An exposed phenylalanine, flanked in sequence by aspartates, stood out among the loops of the target, a hydrolase from Halobacteria. The binder was a nanobody directed at those loops.

Target sequence: MSVDYDSLAFERLGHASVRIETDDGTVVYVDPWSDVLEGEPGDGDVVFVTHDDFDHYDPDAIEAVAGKDATVAVYEDVDTADLTFDVVDLPYEGEVTVDGIDVRTVPAYNDPGGDHVDDDGEPFHADGEVIGLILDLEGTTVYVPSDTDFLPHHEGIRADVFVPPIGGHFTMDRHEAADFARSVEPELVLPVHYDTFDPIETDPEAFASDVEDAGIRVELF

Starting nanobody: EVQLVESGGGLVQPGGSLRLSCAASGFDISLFIMSWVRQAPGKGLEWIGRIYLFGTTDYNPSLESLVTISRDNSKNTLYLQMNSLRAEDTATYYCARGDPFKSRPIGGLNYWGQGTTVTVSS

This is the structural model for those sequences.
Amino acid sequence: MSVDYDSLAFERLGHASVRIETDDGTVVYVDPWSDVLEGEPGDGDVVFVTHDDFDHYDPDAIEAVAGKDATVAVYEDVDTADLTFDVVDLPYEGEVTVDGIDVRTVPAYNDPGGDHVDDDGEPFHADGEVIGLILDLEGTTVYVPSDTDFLPHHEGIRADVFVPPIGGHFTMDRHEAADFARSVEPELVLPVHYDTFDPIETDPEAFASDVEDAGIRVELF
Amino acid sequence: EVQLVESGGGLVQPGGSLRLSCAASGFDISLFIMSWVRQAPGKGLEWIGRIYLFGTTDYNPSLESLVTISRDNSKNTLYLQMNSLRAEDTATYYCARGDPFKSRPIGGLNYWGQGTTVTVSS
């Protein structure tokens, strides 16, 4: 299902995999994953990867979506030795232009004092392992925070479209994600990273109602 | 304390089948990528396969037709089903815990059982 905002069309492939198409026909993928991908679309002009978890970094999926002249942009901490593409490195925190797209990267991680820790007390996503992406696409800003908690350094970040995880357990739950959405003050929220397997099952309609009560549009896609 | 205990090894005839078990304690196996690895006498470690949090599996291509990895989350137990065994499958078989989301090579698997020995005698 496609969701339109301004000149952009958004499609959730499933889980945290997102396809964005611009008015001029540029196709952007974020974190494509074979388990949710149908076929080999081969239409991607730019493919972004936020970190090396198996549900976000999948070389077979990258190959399946990438067009013949695709640019593949990957967080620099990801070991890309198994890719056949030349890779554009994305910094942990900074600004870079990828194929004419202005990109700002934002540190993403679980609060080390929070609840999203493994049996050894280690955060599922440690500081330094994950980036969020703020993409400027035809003057519309799209923020994909990736696998993160809502953290103090997120204060003051604004974007037109916000694409948060809501599944909990390994990332923000739907309540924390609603708080983050209210902080970002977007025009549109597109939730991801939920219901893929039992530990991250949630109530996406309750999330949508919570955020919509703050006057922010939500589309379950 | 994290522990992995393999069992079910022993002597089996060529062409036979065997199911190995790995009882986990101190953690929930459904929240980690779990692997089976073997070591034949005098050889290096050979990765057999893994099972992901979602239940999908990934196998060493040379063994894919011979093995099946499964788990029973209610028993916190990982299984390796082996079929059509040959003398070359004689080895010590280990289960190992990886990361929740990162598929690591053998050197990156952080917790190992003591192993169970399978002998395939002709």

All structures and binding effects described here were computed, not measured. Numbering runs sequentially along each chain, without an antibody scheme.

In the starting model, that phenylalanine, target Phe54, met all three binding loops of the nanobody (CDR1, CDR2 and CDR3). Each variant was built from and compared with the best design so far, called the working design.

The variant changing CDR2 leucine 53 to aspartate showed greatly reduced predicted binding. The leucine had rested against target Phe170 and Phe197, and the variant could not be placed reliably. A carboxylate is costly to strip of water and probably suited this aromatic surface poorly.

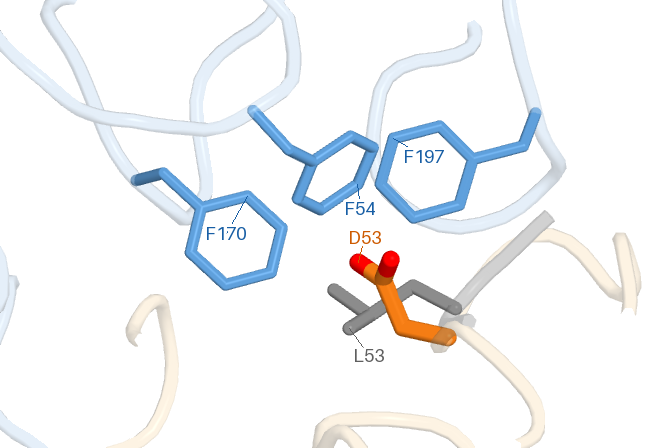
Leucine 53 to aspartate, overlaid on the earlier pose near target Phe54, Phe170 and Phe197, with the old side chain gray, the new orange and the target's residues blue. In every panel, a dashed line is a polar contact in that particular model; only those that persist from model to model count as bonds in the text.

On changing lysine 102 to arginine and arginine 104 to alanine in CDR3, expected affinity fell steeply. Binder Lys102 had formed salt bridges with target Asp52, Asp53 and Glu129, whereas Arg104 had no steady partner. No dependable complex emerged. The acidic cluster may have fitted lysine's compact amine better than a broad guanidinium, but neither mutation was tested alone.

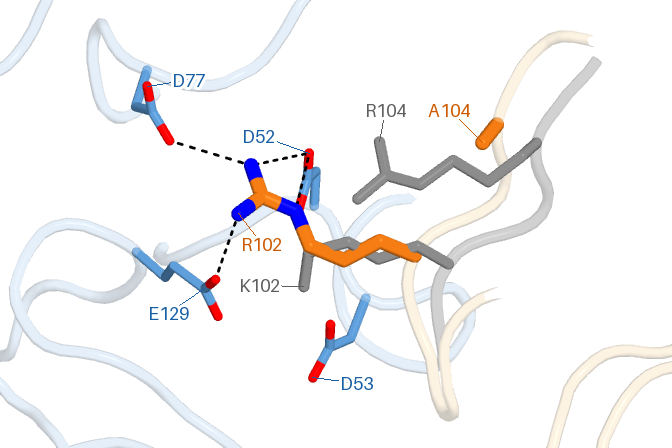
Lysine 102 to arginine and arginine 104 to alanine, with target Asp52, Asp53, Asp77 and Glu129.

For phenylalanine 27 to tyrosine with tyrosine 52 to glutamate, the predicted outcome was a far looser binder. Phe27 in CDR1 had only grazed target Asp119, while Tyr52 in CDR2 had packed against target Phe54. Replacing that packing ring with a charge seemed the likelier cause, although the new pose was uncertain.

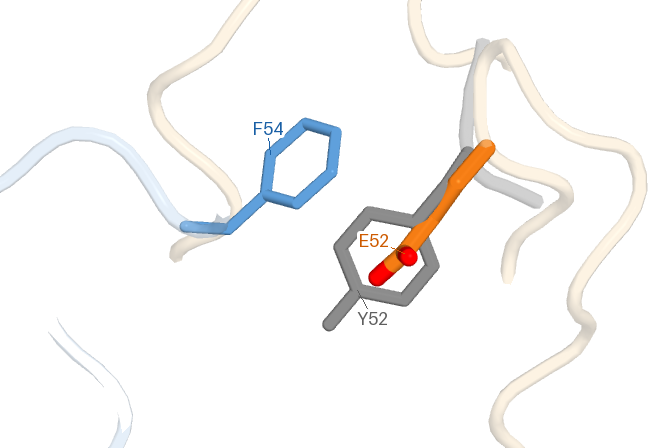
Tyrosine 52 to glutamate, beside target Phe54.

When leucine 31 to threonine and tyrosine 52 to alanine went ahead, the working design remained much the better predicted binder. Leu31 in CDR1 had lightly brushed target His169, Phe170 and Pro199. The variant found no convincing placement, perhaps because both smaller side chains offered less nonpolar surface, with alanine unable to cover target Phe54 as tyrosine had.

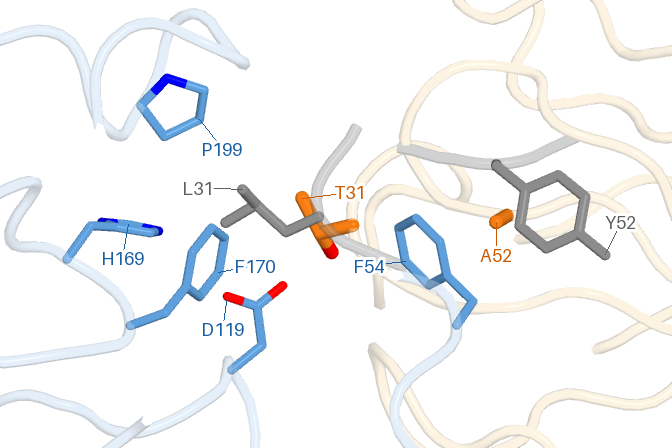
Leucine 31 to threonine and tyrosine 52 to alanine, with target Phe54, Asp119, His169, Phe170 and Pro199.

Binding was modelled for tyrosine 52 to phenylalanine with leucine 53 to histidine, which hurt it badly and left the pose unresolved. The first mutation removed only a hydroxyl, while the second put a polar ring where leucine had met target Phe170 and Phe197. The result echoed the aspartate variant, though the lost hydroxyl could also have mattered.

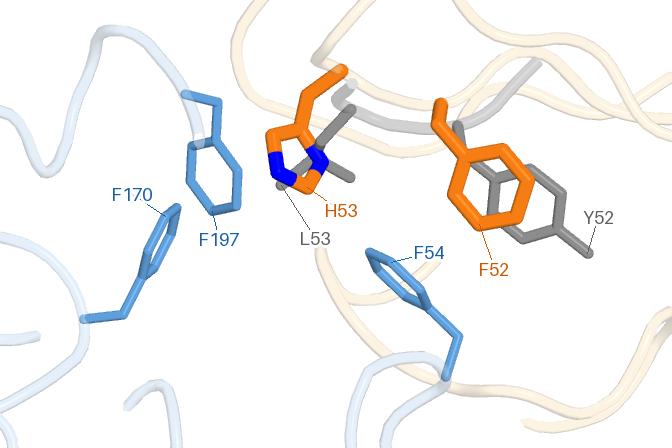
Leucine 53 to histidine and tyrosine 52 to phenylalanine, with target Phe54, Phe170 and Phe197.

The arginine 104 to asparagine variant showed reduced predicted binding. The arginine had held no lasting contact and the variant had no reliable pose, so contacts did not explain the loss. Removing a positive charge may have weakened long-range attraction to this acidic target.

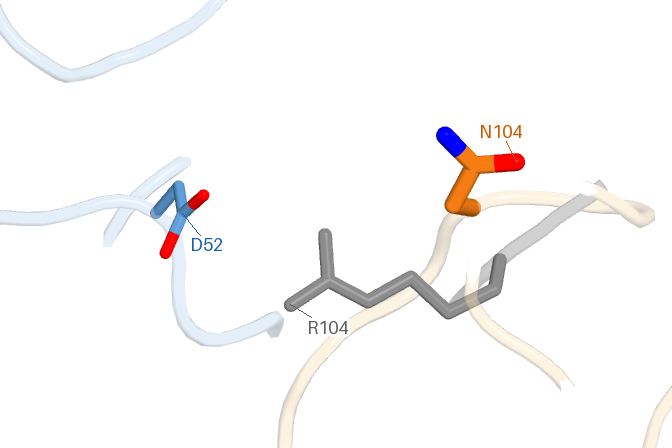
Arginine 104 to asparagine, with target Asp52.

On changing phenylalanine 32 to arginine and phenylalanine 101 to glutamate, expected affinity dropped sharply. Phe32 in CDR1 had only skimmed target Asp118 and Asp119. Phe101 in CDR3 had packed against target Asp53, Phe54, Asp55 and Phe170, sharing a backbone hydrogen bond with target Phe54. Glutamate was plausibly repelled by those aspartates, but the pose was uncertain and the two effects could not be separated.

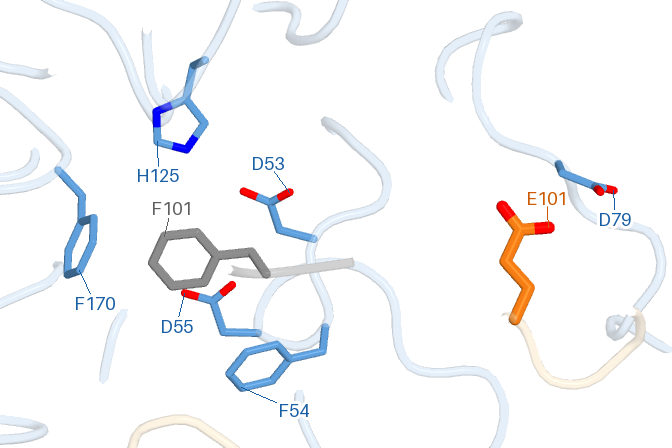
Phenylalanine 101 to glutamate, overlaid on the earlier pose near target Asp53, Phe54, Asp55 and Phe170.

For phenylalanine 32 to tyrosine, the predicted outcome was a tighter binder. Where phenylalanine had scarcely reached the target, tyrosine packed against Asp119 and hydrogen-bonded to its backbone. Binder Asp28 also gained a backbone hydrogen bond to that residue. The added hydroxyl apparently turned a glancing contact into a specific one, and this variant became the working design.

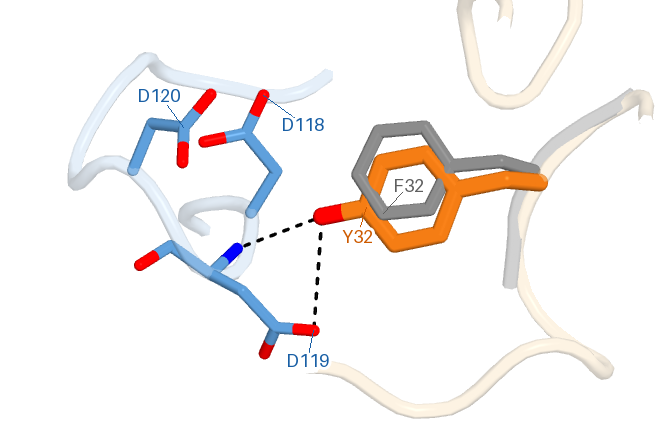
Phenylalanine 32 to tyrosine, with target Asp118, Asp119 and Asp120.

When phenylalanine 27 to lysine and tyrosine 52 to histidine went ahead, the working design stayed the better predicted binder. Lys27 kept the packing that Phe27 now made on target Asp119, and added a hydrogen bond to its backbone and a salt bridge to target Asp120. His52 still met target Phe54. Binder Tyr32 and Arg97 gained contacts on the acidic loop, while Asp28 lost its hydrogen bond. The contacts did not readily explain the decline, though exposed salt bridges often contribute little.

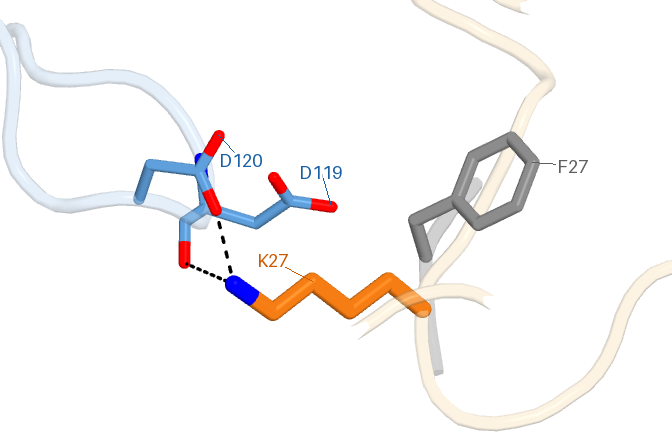
Phenylalanine 27 to lysine, with target Asp119 and Asp120.

Binding was modelled for phenylalanine 101 to leucine with serine 103 to arginine, which helped it. Leu101 preserved the backbone hydrogen bond to target Phe54 and the packing on Asp53 and Phe170, and also reached target Phe124 and His125. Serine had lacked a steady partner, whereas Arg103 lay against target Phe54 and hydrogen-bonded to the backbone of Tyr57. The branched side chain's fit and the arginine's reach and charge could each have contributed. Both mutations were carried forward.

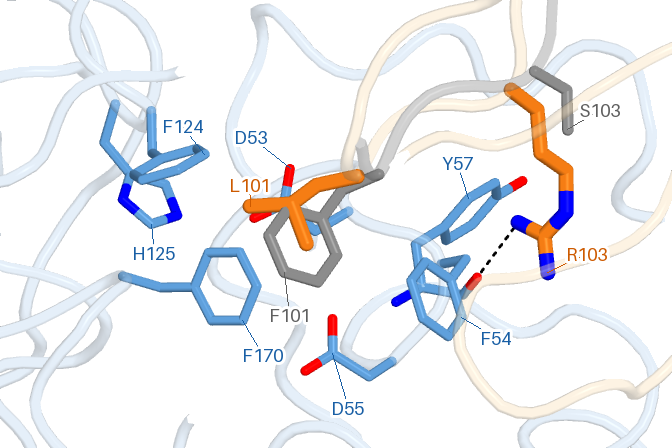
Phenylalanine 101 to leucine and serine 103 to arginine, with target Asp53, Phe54, Tyr57, Phe124, His125 and Phe170.

The leucine 101 to glycine variant showed greatly reduced predicted binding and no trustworthy pose. Glycine removed the side chain nestled among target Asp53, Phe124, His125 and Phe170. Its flexibility may also have unsettled the backbone hydrogen bond to target Phe54.

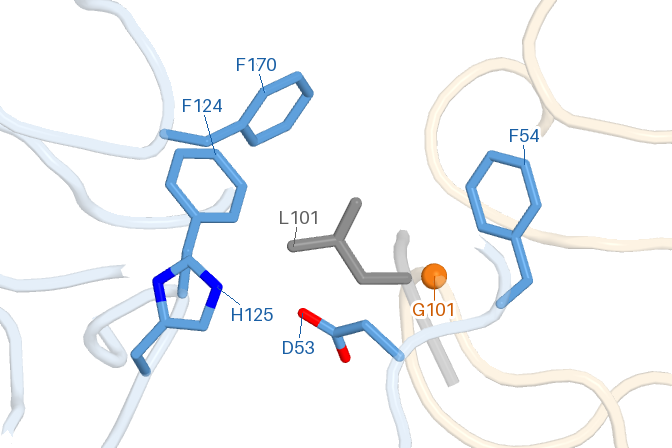
Leucine 101 to glycine, with target Asp53, Phe54, Phe124, His125 and Phe170.

On changing tyrosine 52 to glutamine and the binder's phenylalanine 54 to leucine, expected affinity decreased greatly. Gln52 still touched target Phe54, but Leu54 lost that contact while retaining target Trp33, Asp35 and Phe197. CDR1 gained some contacts and lost others. Removing two rings from around target Phe54 probably weakened the packing, although neither mutation could be blamed alone.

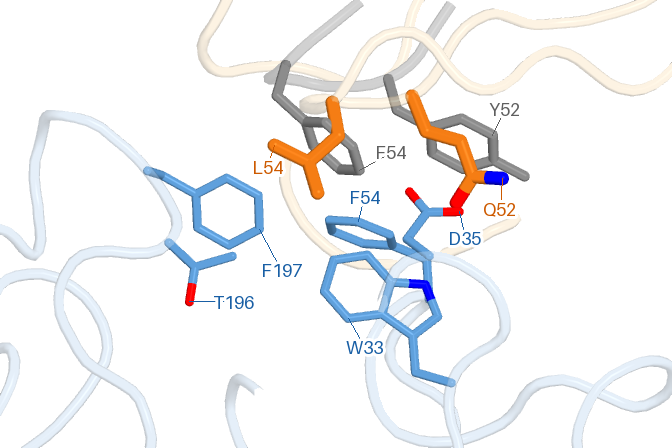
Phenylalanine 54 to leucine and tyrosine 52 to glutamine, with target Trp33, Asp35, Phe54 and Phe197.

For leucine 53 to methionine with phenylalanine 54 to proline, the predicted outcome was a tighter binder. In the working design, leucine had packed only on target Phe170, whereas methionine also reached target Phe54 and Phe197. Proline gave up target Asp35 but kept Trp33, Phe54 and Phe197. Elsewhere, binder Tyr32 and Tyr111 gained hydrogen bonds as Phe27, Asp28 and Lys102 shed contacts. A flexible nonpolar chain beside a rigid ring may have fitted the aromatic patch more closely, and the pair was retained.

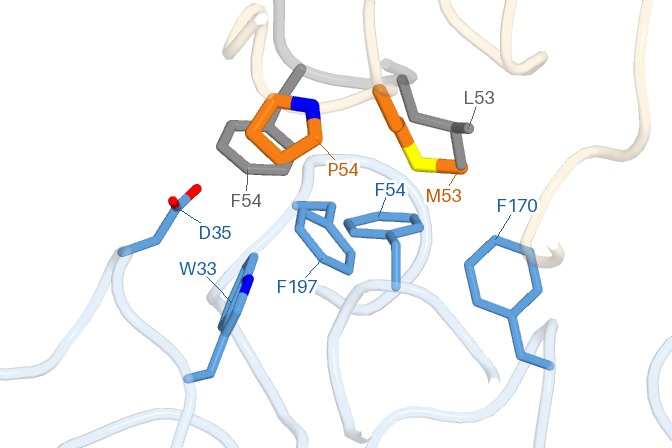
Phenylalanine 54 to proline and leucine 53 to methionine, with target Trp33, Asp35, Phe54, Phe170 and Phe197.

When arginine 97 to tyrosine and tyrosine 111 to tryptophan went ahead, the working design remained by far the better predicted binder. Both CDR3 residues had held target Asp120, arginine through a salt bridge and tyrosine through a hydrogen bond. Neither replacement kept a steady contact, and gains at binder Ile33, Thr56 and Lys102 apparently could not compensate.

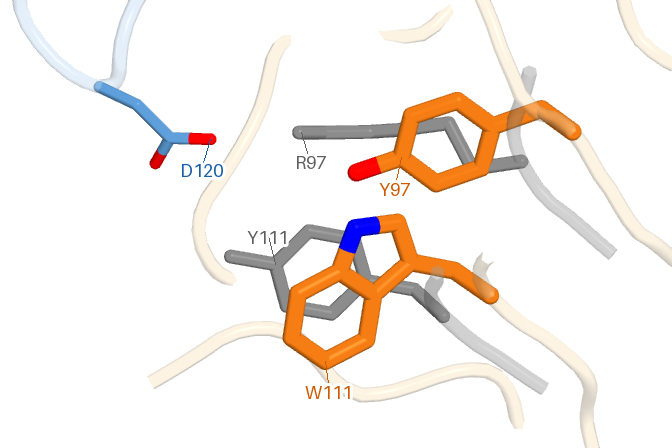
Tyrosine 111 to tryptophan and arginine 97 to tyrosine, with target Asp120.

The best design overall combined Tyr32, Met53, Pro54, Leu101 and Arg103. It had a confidently modelled interface and ranked far above the start in predicted binding.

Final nanobody: EVQLVESGGGLVQPGGSLRLSCAASGFDISLYIMSWVRQAPGKGLEWIGRIYMPGTTDYNPSLESLVTISRDNSKNTLYLQMNSLRAEDTATYYCARGDPLKRRPIGGLNYWGQGTTVTVSS

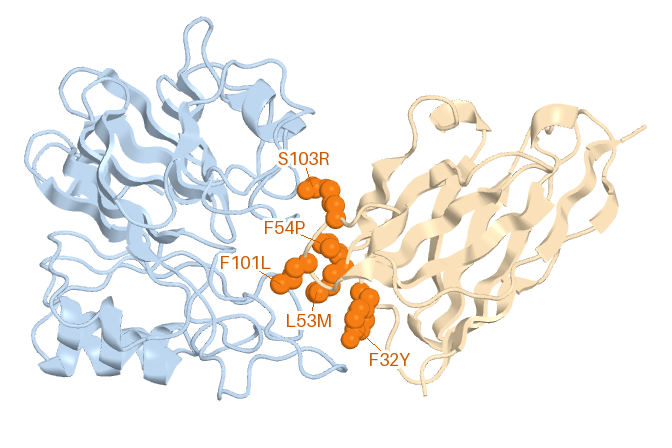
The final complex, with the target pale blue, the binder pale orange and side chains differing from the start as orange spheres.

The predictions favored a binder that covered the target's aromatic residues and paired with the surrounding acids. Binder Tyr52, Met53, Pro54 and Arg103 gathered around target Phe54, while nonpolar Pro100 and Leu101 met target Phe124, with Leu101 also bonding to the Phe54 backbone. For the acids, the favored partners were Lys102 at target Asp52, Asp53 and Glu129, Arg97 and Tyr111 at Asp120, and Tyr32 at Asp119.

Single mutations argued against an acid at binder position 53, glycine at 101 and asparagine in place of Arg104. Paired mutations argued, less specifically, against an acid at 101 and against replacing Tyr52, Lys102 or the two residues holding target Asp120.